# Side-chain changes in a minibinder against poly(A) polymerase

The target was a bacterial poly(A) polymerase, possibly a single domain of it.

Target sequence: MYKVNIRTIKNTDKFIQMVKNSSGSVFLEMPDETLCDLKQNTAALQMLRMINPGELWLDLFLTDAQDSYNFMAYMVGAGA

Starting binder: SYMERLREASRELQEALFAILRGKASSSEELRAARAEAYERIMRRPGMPPEAKAAAYLFLKKIEQLRKQGISVEELRRRAEARAQ

Predicted starting complex, target first:
């Protein structure tokens, strides 16, 4: 798996679209170290839209290399 | 329905979280500890759907962020009530 540390989510709709359009799984690491598949979790995606995250630190685990590149590119500049 | 259960759990979650976070945390470490305590209570709540756990975690992280910015628990409660209506 590929780990990506998300530090900000300014364009929340784009973040959600990237999750939905991912080729592999997009796992969120939970506080008990279990993994939650965001792609399958509508409640989590709706919560992201509701809270308007901004500076919010999340640890993602991705199963596809191209997906991990896309999320890293989002973090470097595309999320602004 | 699934979404109705999530909304009910979210409402109960918000009240429990605000009760835990109200007035006790004045540092980043205290806020993180309060968030961890609130999350443990949610994870052990009978009837909590597994899908609601990630949503609860994201909500708690946002509340912690806003508290670190100096936003009071009372203001956070007002914002949550406005969104529920």
């Amino acid at each position: 798996m590929y780990k990506v540390n998300i530090r900000t989510i300014k364009n929340t709709d784009k973040f959600i679209q990237m999750v939905k359009n991912s080729s592999g799984s997009v796992f969120l690491e939970m506080p008990d170290e279990t993994l939650c598949d965001l792609k399958q979790n509508t409640a989590a995606l709706q919560m992201l839209r509701m809270i308007n995250p901004g500076e919010l630190w999340l640890d993602l685990f991705l199963t596809d290399a191209q997906d991990s590149y896309n999320f890293m590119a989002y973090m470097v500049g595309a999320g602004a | 329905s699934y979404m109705e259960r999530l909304r009910e759990a979210s409402r109960e979650l918000q009240e429990a979280l605000f009760a835990i976070l109200r007035g006790k945390a004045s540092s980043s470490e205290e806020l993180r500890a309060a968030r961890a305590e609130a999350y443990e209570r949610i994870m052990r709540r009978p009837g909590m759907p597994p899908e609601a756990k990630a949503a609860a975690y994201l909500f708690l992280k946002k509340i912690e962020q806003l508290r670190k910015q100096g936003i009071s628990v009372e203001e956070l409660r007002r914002r949550a009530e406005a969104r529920a209506q």

All structures and effects on binding were predicted by a computer model, not measured.

## Glu51Asn, Ala55Met and Lys61Ile

The first candidate put asparagine in place of Glu51, methionine in place of Ala55 and isoleucine in place of Lys61, all in binder helix 3. In the starting design, the initial reference, Glu51 made a backbone hydrogen bond to target Asn41, and Ala55 touched target Ala43 and Met47. Lys61 lay along target Leu56 to Leu58, bonding to the Trp57 backbone.

The variant's predicted affinity decreased. It had no reliable placement, but isoleucine cannot donate a side-chain hydrogen bond, which may have contributed.

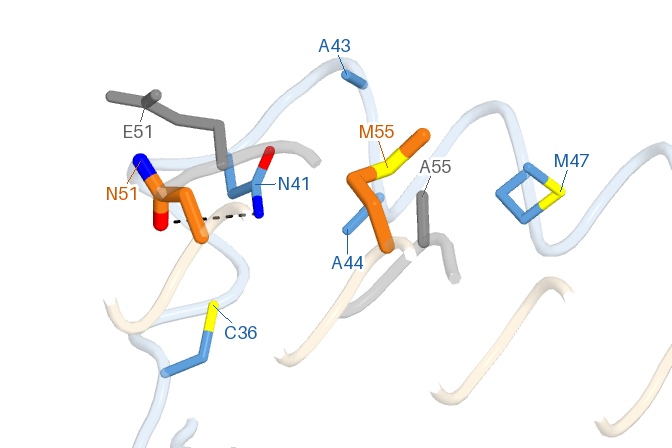
Ala55Met and Glu51Asn near target Asn41, Ala43 and Met47, with old side chains gray, new ones orange and target residues blue. The close-ups each come from a single predicted structure, whose polar contacts are dashed; the text goes by what most predictions agree on, which may be fewer bonds.

## Pro50Ile and Gln65Lys

Helix 3 received isoleucine in place of Pro50, which had no lasting target contact, and lysine in place of Gln65, which hydrogen-bonded to the backbone of target Glu55.

This candidate was modelled as a much weaker binder than the reference. Its position was uncertain, so no contacts explained the loss.

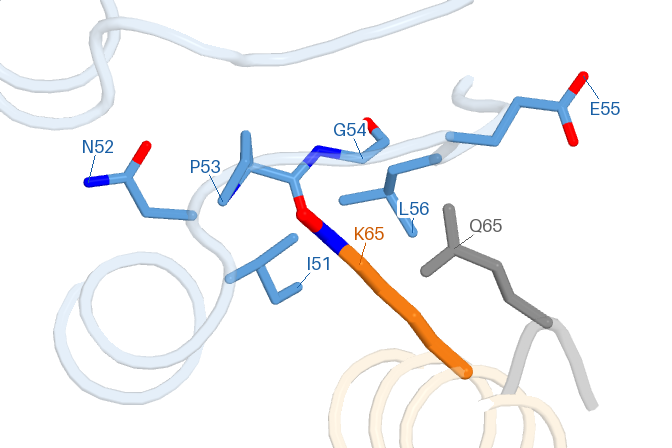
Gln65Lys beside target Ile51 to Leu56.

## Ala54Gly, Tyr57Asp and Leu58Phe

The changes were glycine in place of Ala54, aspartate in place of Tyr57 and phenylalanine in place of Leu58. Ala54 had touched target Met30 and Cys36, and Tyr57 target Leu28, Met30 and Pro31. Binder Leu58 had nestled among target Leu28, Ala44, Leu48 and Leu58.

According to the model, these changes likely diminished binding greatly. No dependable complex emerged. Glycine's flexibility, a charge on a nonpolar surface and an oversized ring were all plausible causes.

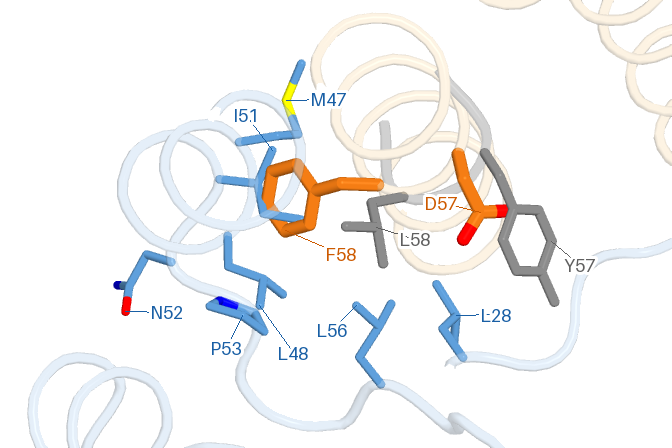
Leu58Phe and Tyr57Asp overlaid on the reference pose, near target Leu28, Leu48 and Ile51.

## Ala55Asp

The only change was aspartate in place of Ala55, whose methyl group faced target Ala43 and Met47.

With aspartate introduced, binding was expected to weaken. The model could not settle on an arrangement, but burying a carboxylate against this nonpolar stretch of target helix was probably costly.

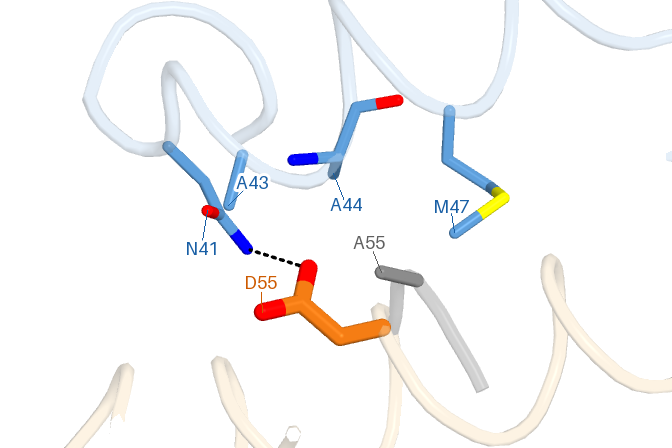
Ala55Asp near target Ala43, Ala44 and Met47.

## Leu21Phe and Gln65Lys

This candidate carried phenylalanine in place of Leu21, a helix 1 residue without steady target contact, and lysine in place of Gln65, which bonded to target Glu55.

The pair was predicted to be affinity-enhancing, and the candidate became the reference. Lys65 rested against target Glu55 and hydrogen-bonded to its backbone and that of Pro53, while Phe21 stayed out of the interface. Lysine's long, amine-tipped chain plausibly suited the loop's carbonyls, though neither change was tested alone.

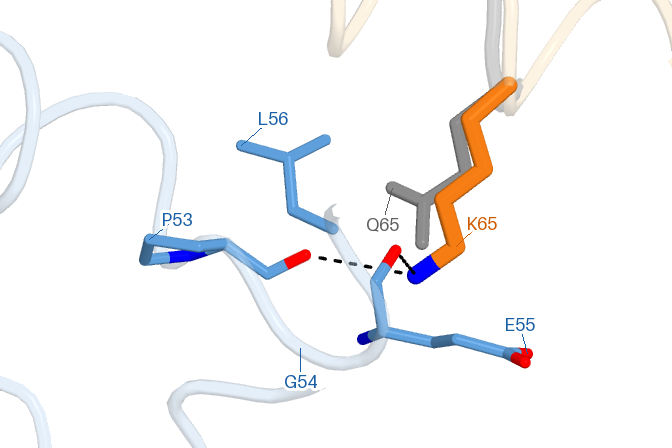
Gln65Lys beside target Pro53 to Leu56.

## Ala55Met, Lys65Tyr and Arg83Ile

Next came methionine in place of Ala55, tyrosine in place of Lys65 and isoleucine in place of Arg83. Ala55 had faced the target helix, and Lys65 target Pro53 and Glu55. Arg83, in helix 4, had touched target Met50 and bonded to its backbone.

Computed binding was severely impaired. The geometry was unresolved, but removing two flexible hydrogen-bond donors may have loosened the hold on the target backbone.

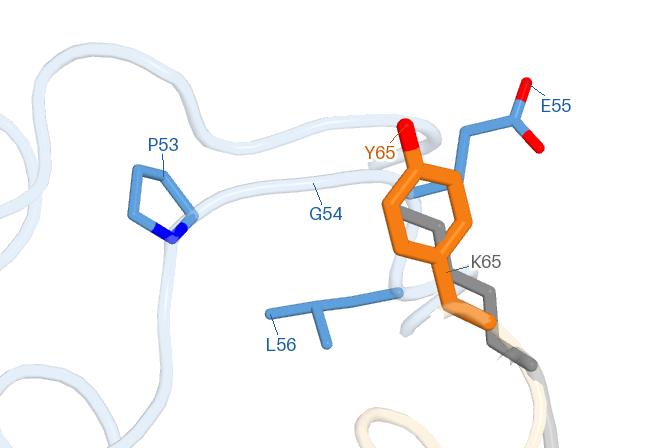
Lys65Tyr beside target Pro53 to Leu56.

## Ala55Val and Lys61Pro

The binder took valine in place of Ala55, beside target Ala43 and Met47, and proline in place of Lys61, which bonded to target Trp57.

Predicted affinity fell sharply, with no trustworthy placement. Proline lacks both lysine's amine and a backbone amide hydrogen, so it may have cost that bond and distorted helix 3.

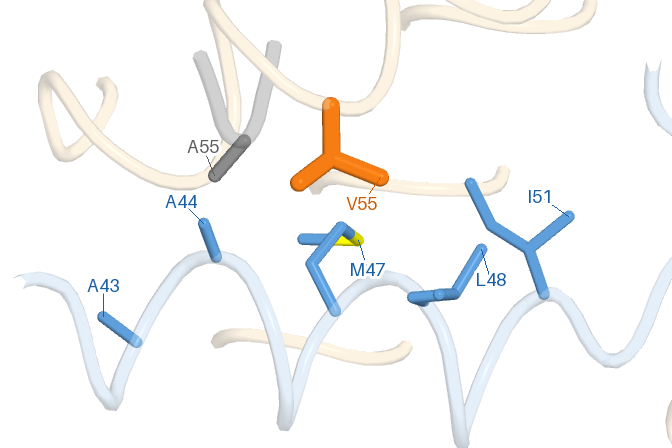
Ala55Val near target Ala43, Ala44 and Met47.

## Tyr57Pro, Phe59Tyr and Lys62Ile

This candidate had proline in place of Tyr57, tyrosine in place of Phe59 and isoleucine in place of Lys62. Tyr57 had covered target Met30 and Pro31, and Phe59 target Met47. Lys62 had leaned on target Ile51 and bonded to the Asn52 and Pro53 backbone.

It was predicted to be a far weaker binder than the reference and could not be positioned reliably. A mid-helix proline and the loss of lysine's amine were likely liabilities.

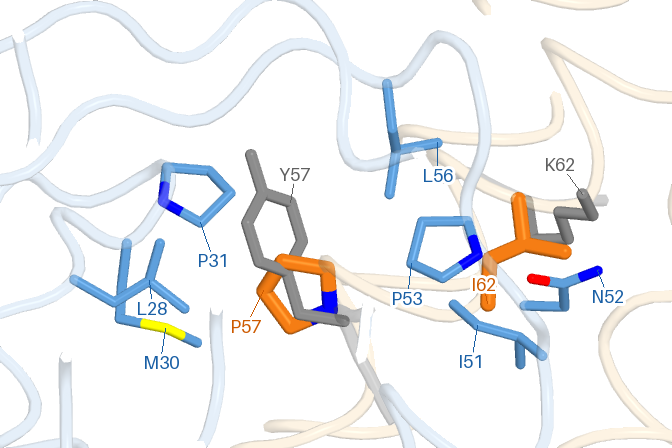
Lys62Ile and Tyr57Pro overlaid on the reference pose, near target Met30, Pro31 and Ile51.

## Ala55Met, Phe59Trp and Arg83Trp

The changes were methionine in place of Ala55 and tryptophan in place of both Phe59 and Arg83. Together, the old residues had covered target Ala43, Met47 and Met50.

By the model's account, binding likely dropped substantially. Met55 additionally reached target Ala44, and Trp59 target Ile51, while Trp83 touched target Met50 without the hydrogen bond. Elsewhere, Glu51 and Lys62 lost bonds to target Asn41 and Pro53, respectively, and binder Leu58 left target Leu28. The added bulk seemingly bought local contact at the expense of the wider fit.

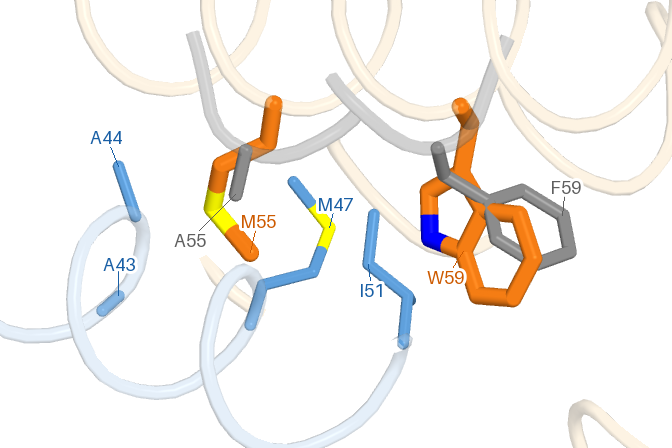
Ala55Met and Phe59Trp near target Ala44, Met47 and Ile51.

## Tyr39Gln and Lys61Gly

Glutamine went in place of Tyr39, in helix 2, and glycine in place of Lys61. Tyr39 had touched target Pro31 and bonded to the Asp32 backbone, while Lys61 had engaged target Leu56 to Leu58.

With both introduced, binding was expected to weaken greatly. No clear pose resulted, but glycine presumably gave up lysine's contacts and made helix 3 less stable.

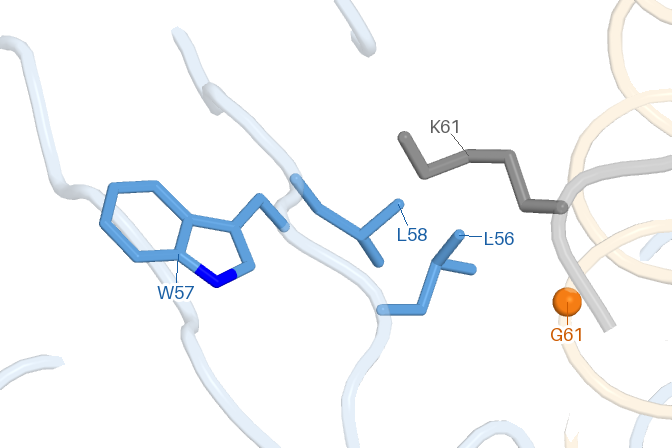
Lys61Gly beside target Leu56, Trp57 and Leu58.

## Tyr39Thr

The single change was threonine in place of Tyr39, which contacted the target loop at Pro31 and Asp32.

The model classed it as affinity-enhancing, and it was carried into the reference. Thr39 still touched target Pro31 but lacked the Asp32 bond, while binder Met43 gained contact with both. The smaller side chain may have made room for this neighbour.

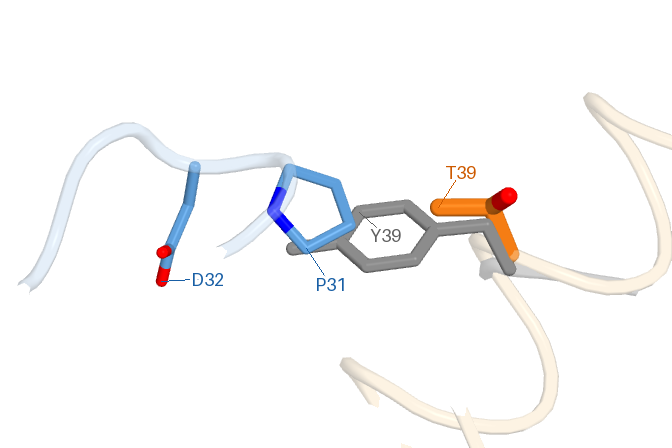
Tyr39Thr beside target Pro31 and Asp32.

## Tyr57Met and Arg83Lys

This candidate put methionine in place of Tyr57, which lay over target Met30 and Pro31, and lysine in place of Arg83, which bonded to target Met50.

Modelled binding was heavily impaired, and the pose was doubtful. Keeping hydrophobicity and charge was apparently insufficient, perhaps because the flat ring or the guanidinium group mattered.

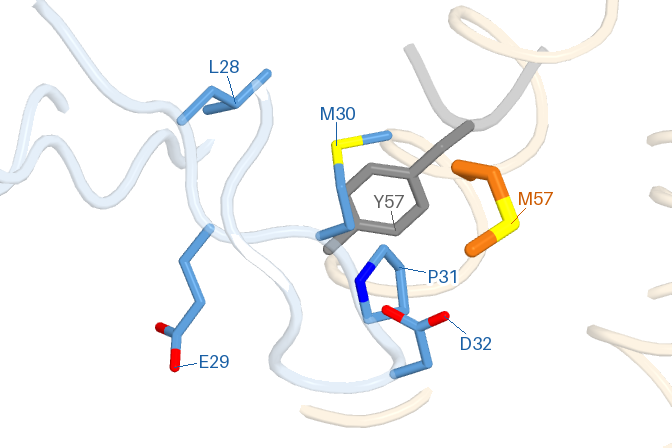
Tyr57Met beside target Leu28 to Asp32.

## Ala54Phe, Leu58Tyr and Phe59Met

Helix 3 received phenylalanine in place of Ala54, tyrosine in place of Leu58 and methionine in place of Phe59. The old residues had covered the target's Met30, Cys36, leucine cluster and Met47.

Predicted affinity decreased steeply. Without a credible complex the cause stayed uncertain, although two new rings could have overfilled the hydrophobic centre.

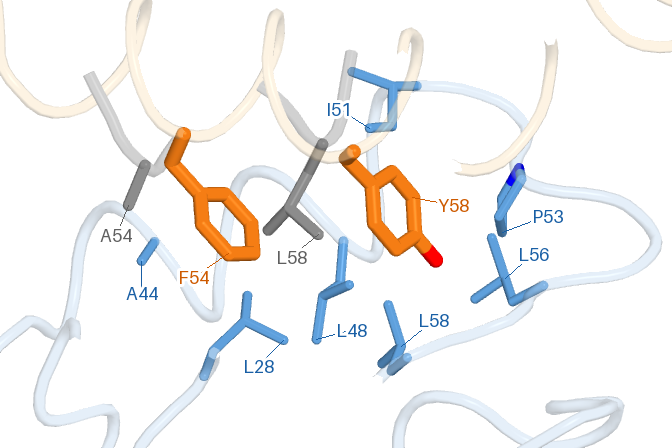
Leu58Tyr and Ala54Phe near target Leu28, Ala44, Leu48 and Leu58.

## Ala55Ile and Phe59Leu

The binder took isoleucine in place of Ala55 and leucine in place of Phe59, both of which had touched target Met47.

This was a much weaker predicted binder than the reference, with no secure placement. Both changes kept nonpolar character, suggesting a problem of shape.

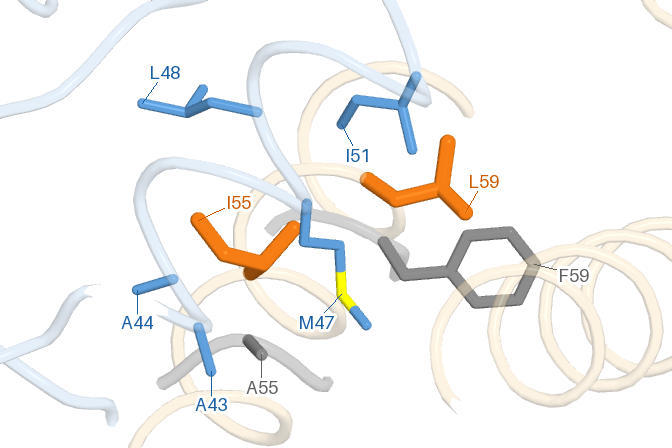
Ala55Ile and Phe59Leu near target Ala43, Met47 and Ile51.

## Glu51Thr, Ala55Lys and Lys65Phe

The changes were threonine in place of Glu51, lysine in place of Ala55 and phenylalanine in place of Lys65. Glu51 had met target Asn41, Ala55 target Ala43 and Met47, and Lys65 target Pro53 and Glu55.

The model indicated that binding likely diminished greatly. Thr51 retained target Asn41, but Lys55 lost target Ala43. Phe65 touched target Asn52 and Gly54 without hydrogen bonds, and Lys62 lost its bond to target Pro53. These losses apparently outweighed gains elsewhere, including a salt bridge from binder Lys53 to target Asp32.

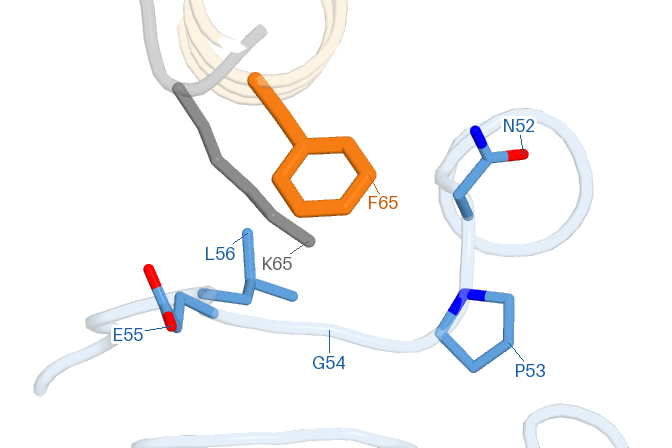
Lys65Phe beside target Asn52 to Leu56.

## Met43Ala and Glu51His

Alanine went in place of Met43, which spanned target Met30 to Asp32, and histidine in place of Glu51, beside target Asn41.

Introducing both was expected to weaken binding considerably. His51 kept the old contacts, whereas Ala43 made none consistently. Thr39 also left target Pro31, and Lys62 and Lys65 lost bonds to target Ile51 and Pro53, respectively. Shortening Met43 may have unsettled the interface, though its effect was not isolated.

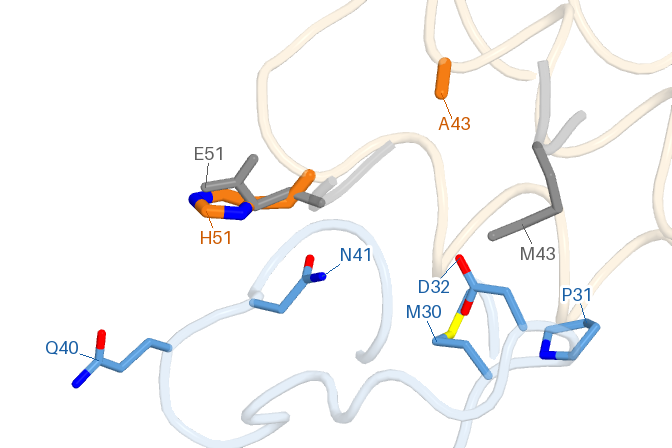
Glu51His and Met43Ala near target Met30, Pro31, Asp32 and Asn41.

## Tyr57Glu, Leu58Ile and Arg83Lys

This candidate had glutamate in place of Tyr57, isoleucine in place of Leu58 and lysine in place of Arg83. Tyr57 had contacted target Met30 and Pro31, binder Leu58 the leucine cluster, and Arg83 target Met50.

Predicted binding was badly impaired, and the arrangement was indeterminate. Charge beside nonpolar residues, altered branching and shorter reach could each have contributed.

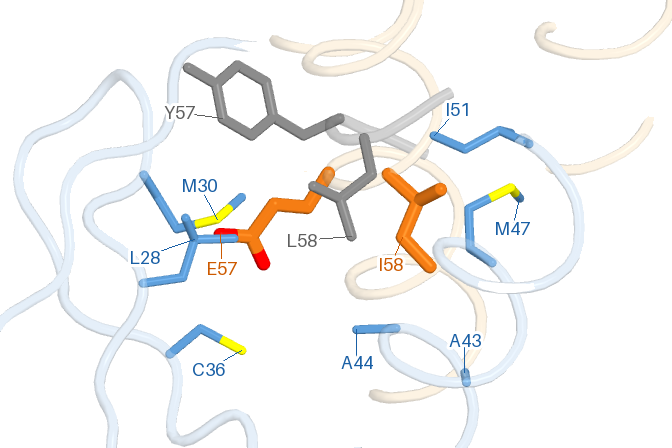
Leu58Ile and Tyr57Glu overlaid on the reference pose, near target Leu28, Met30 and Ala44.

## Glu51Tyr, Ala55Phe and Lys65Arg

Helix 3 received tyrosine in place of Glu51, phenylalanine in place of Ala55 and arginine in place of Lys65. The old residues had touched the target's Asn41, its helix and its Pro53 loop, respectively.

Computed affinity decreased markedly. No convincing pose was found, but a ring probably fitted poorly where alanine had sat.

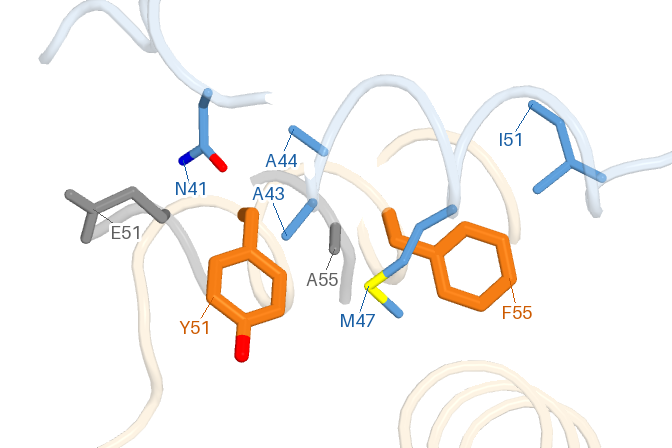
Glu51Tyr and Ala55Phe near target Asn41, Ala43 and Met47.

## Phe18Leu, Thr39Tyr and Pro50Ile

The changes were leucine in place of Phe18 in helix 1, tyrosine in place of Thr39 and isoleucine in place of Pro50. Only Thr39 had a steady contact, with target Pro31.

This candidate was modelled as a stronger binder than the reference and replaced it. Tyr39 covered target Met30 to Asp32 and hydrogen-bonded to Asp32, Ile50 reached target Cys36, and Leu18 stayed clear. Phe59 gained target Met50, while Met43 gave up target Pro31 and Asp32, and Ala54 lost target Met30.

The new packing plausibly outweighed those losses, but context seemed important. Removing Tyr39 had helped earlier, and Ile50 with Lys65 had fared very poorly in the starting background.

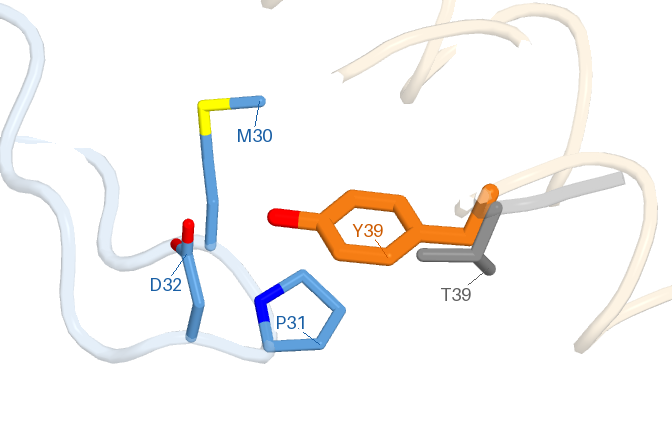
Thr39Tyr beside target Met30, Pro31 and Asp32.

## The resulting design

The last candidate was the best overall: SYMERLREASRELQEALLAIFRGKASSSEELRAARAEAYERIMRRPGMPIEAKAAAYLFLKKIEKLRKQGISVEELRRRAEARAQ

It differed from the start by Leu18, Phe21, Ile50 and Lys65, and was predicted to bind far better, with a confidently modelled interface.

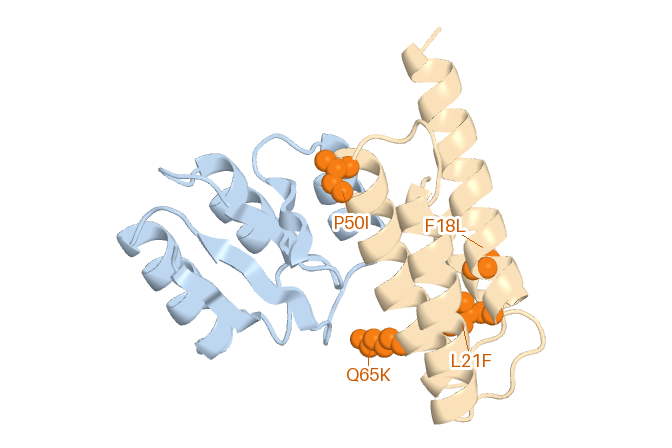
The whole final complex, with the target pale blue, the binder pale orange and side chains that differ from the start as orange spheres.

## What the predictions favored

The predictions favored a closely fitted nonpolar face on binder helix 3. Leu58 sat in the target's leucine cluster, flanked by small Ala54 and Ala55 and aromatic Tyr57 and Phe59, with Ile50 extending the face at target Cys36. In helix 2, either Tyr39 or Met43 covered target Pro31 and Asp32.

Around this centre, the favored designs offered long hydrogen-bond donors to the target backbone: Lys61 to Trp57, Lys62 to Ile51 through Pro53, Lys65 to Pro53 and Glu55, and Arg83 to Met50.

The predictions argued against proline or glycine within helix 3, charge or extra bulk at the nonpolar centre, and hydrophobic replacements for those donors. Every candidate that replaced binder Ala55 fared worse, although only aspartate was tested alone, and most of these lessons rested on combined changes.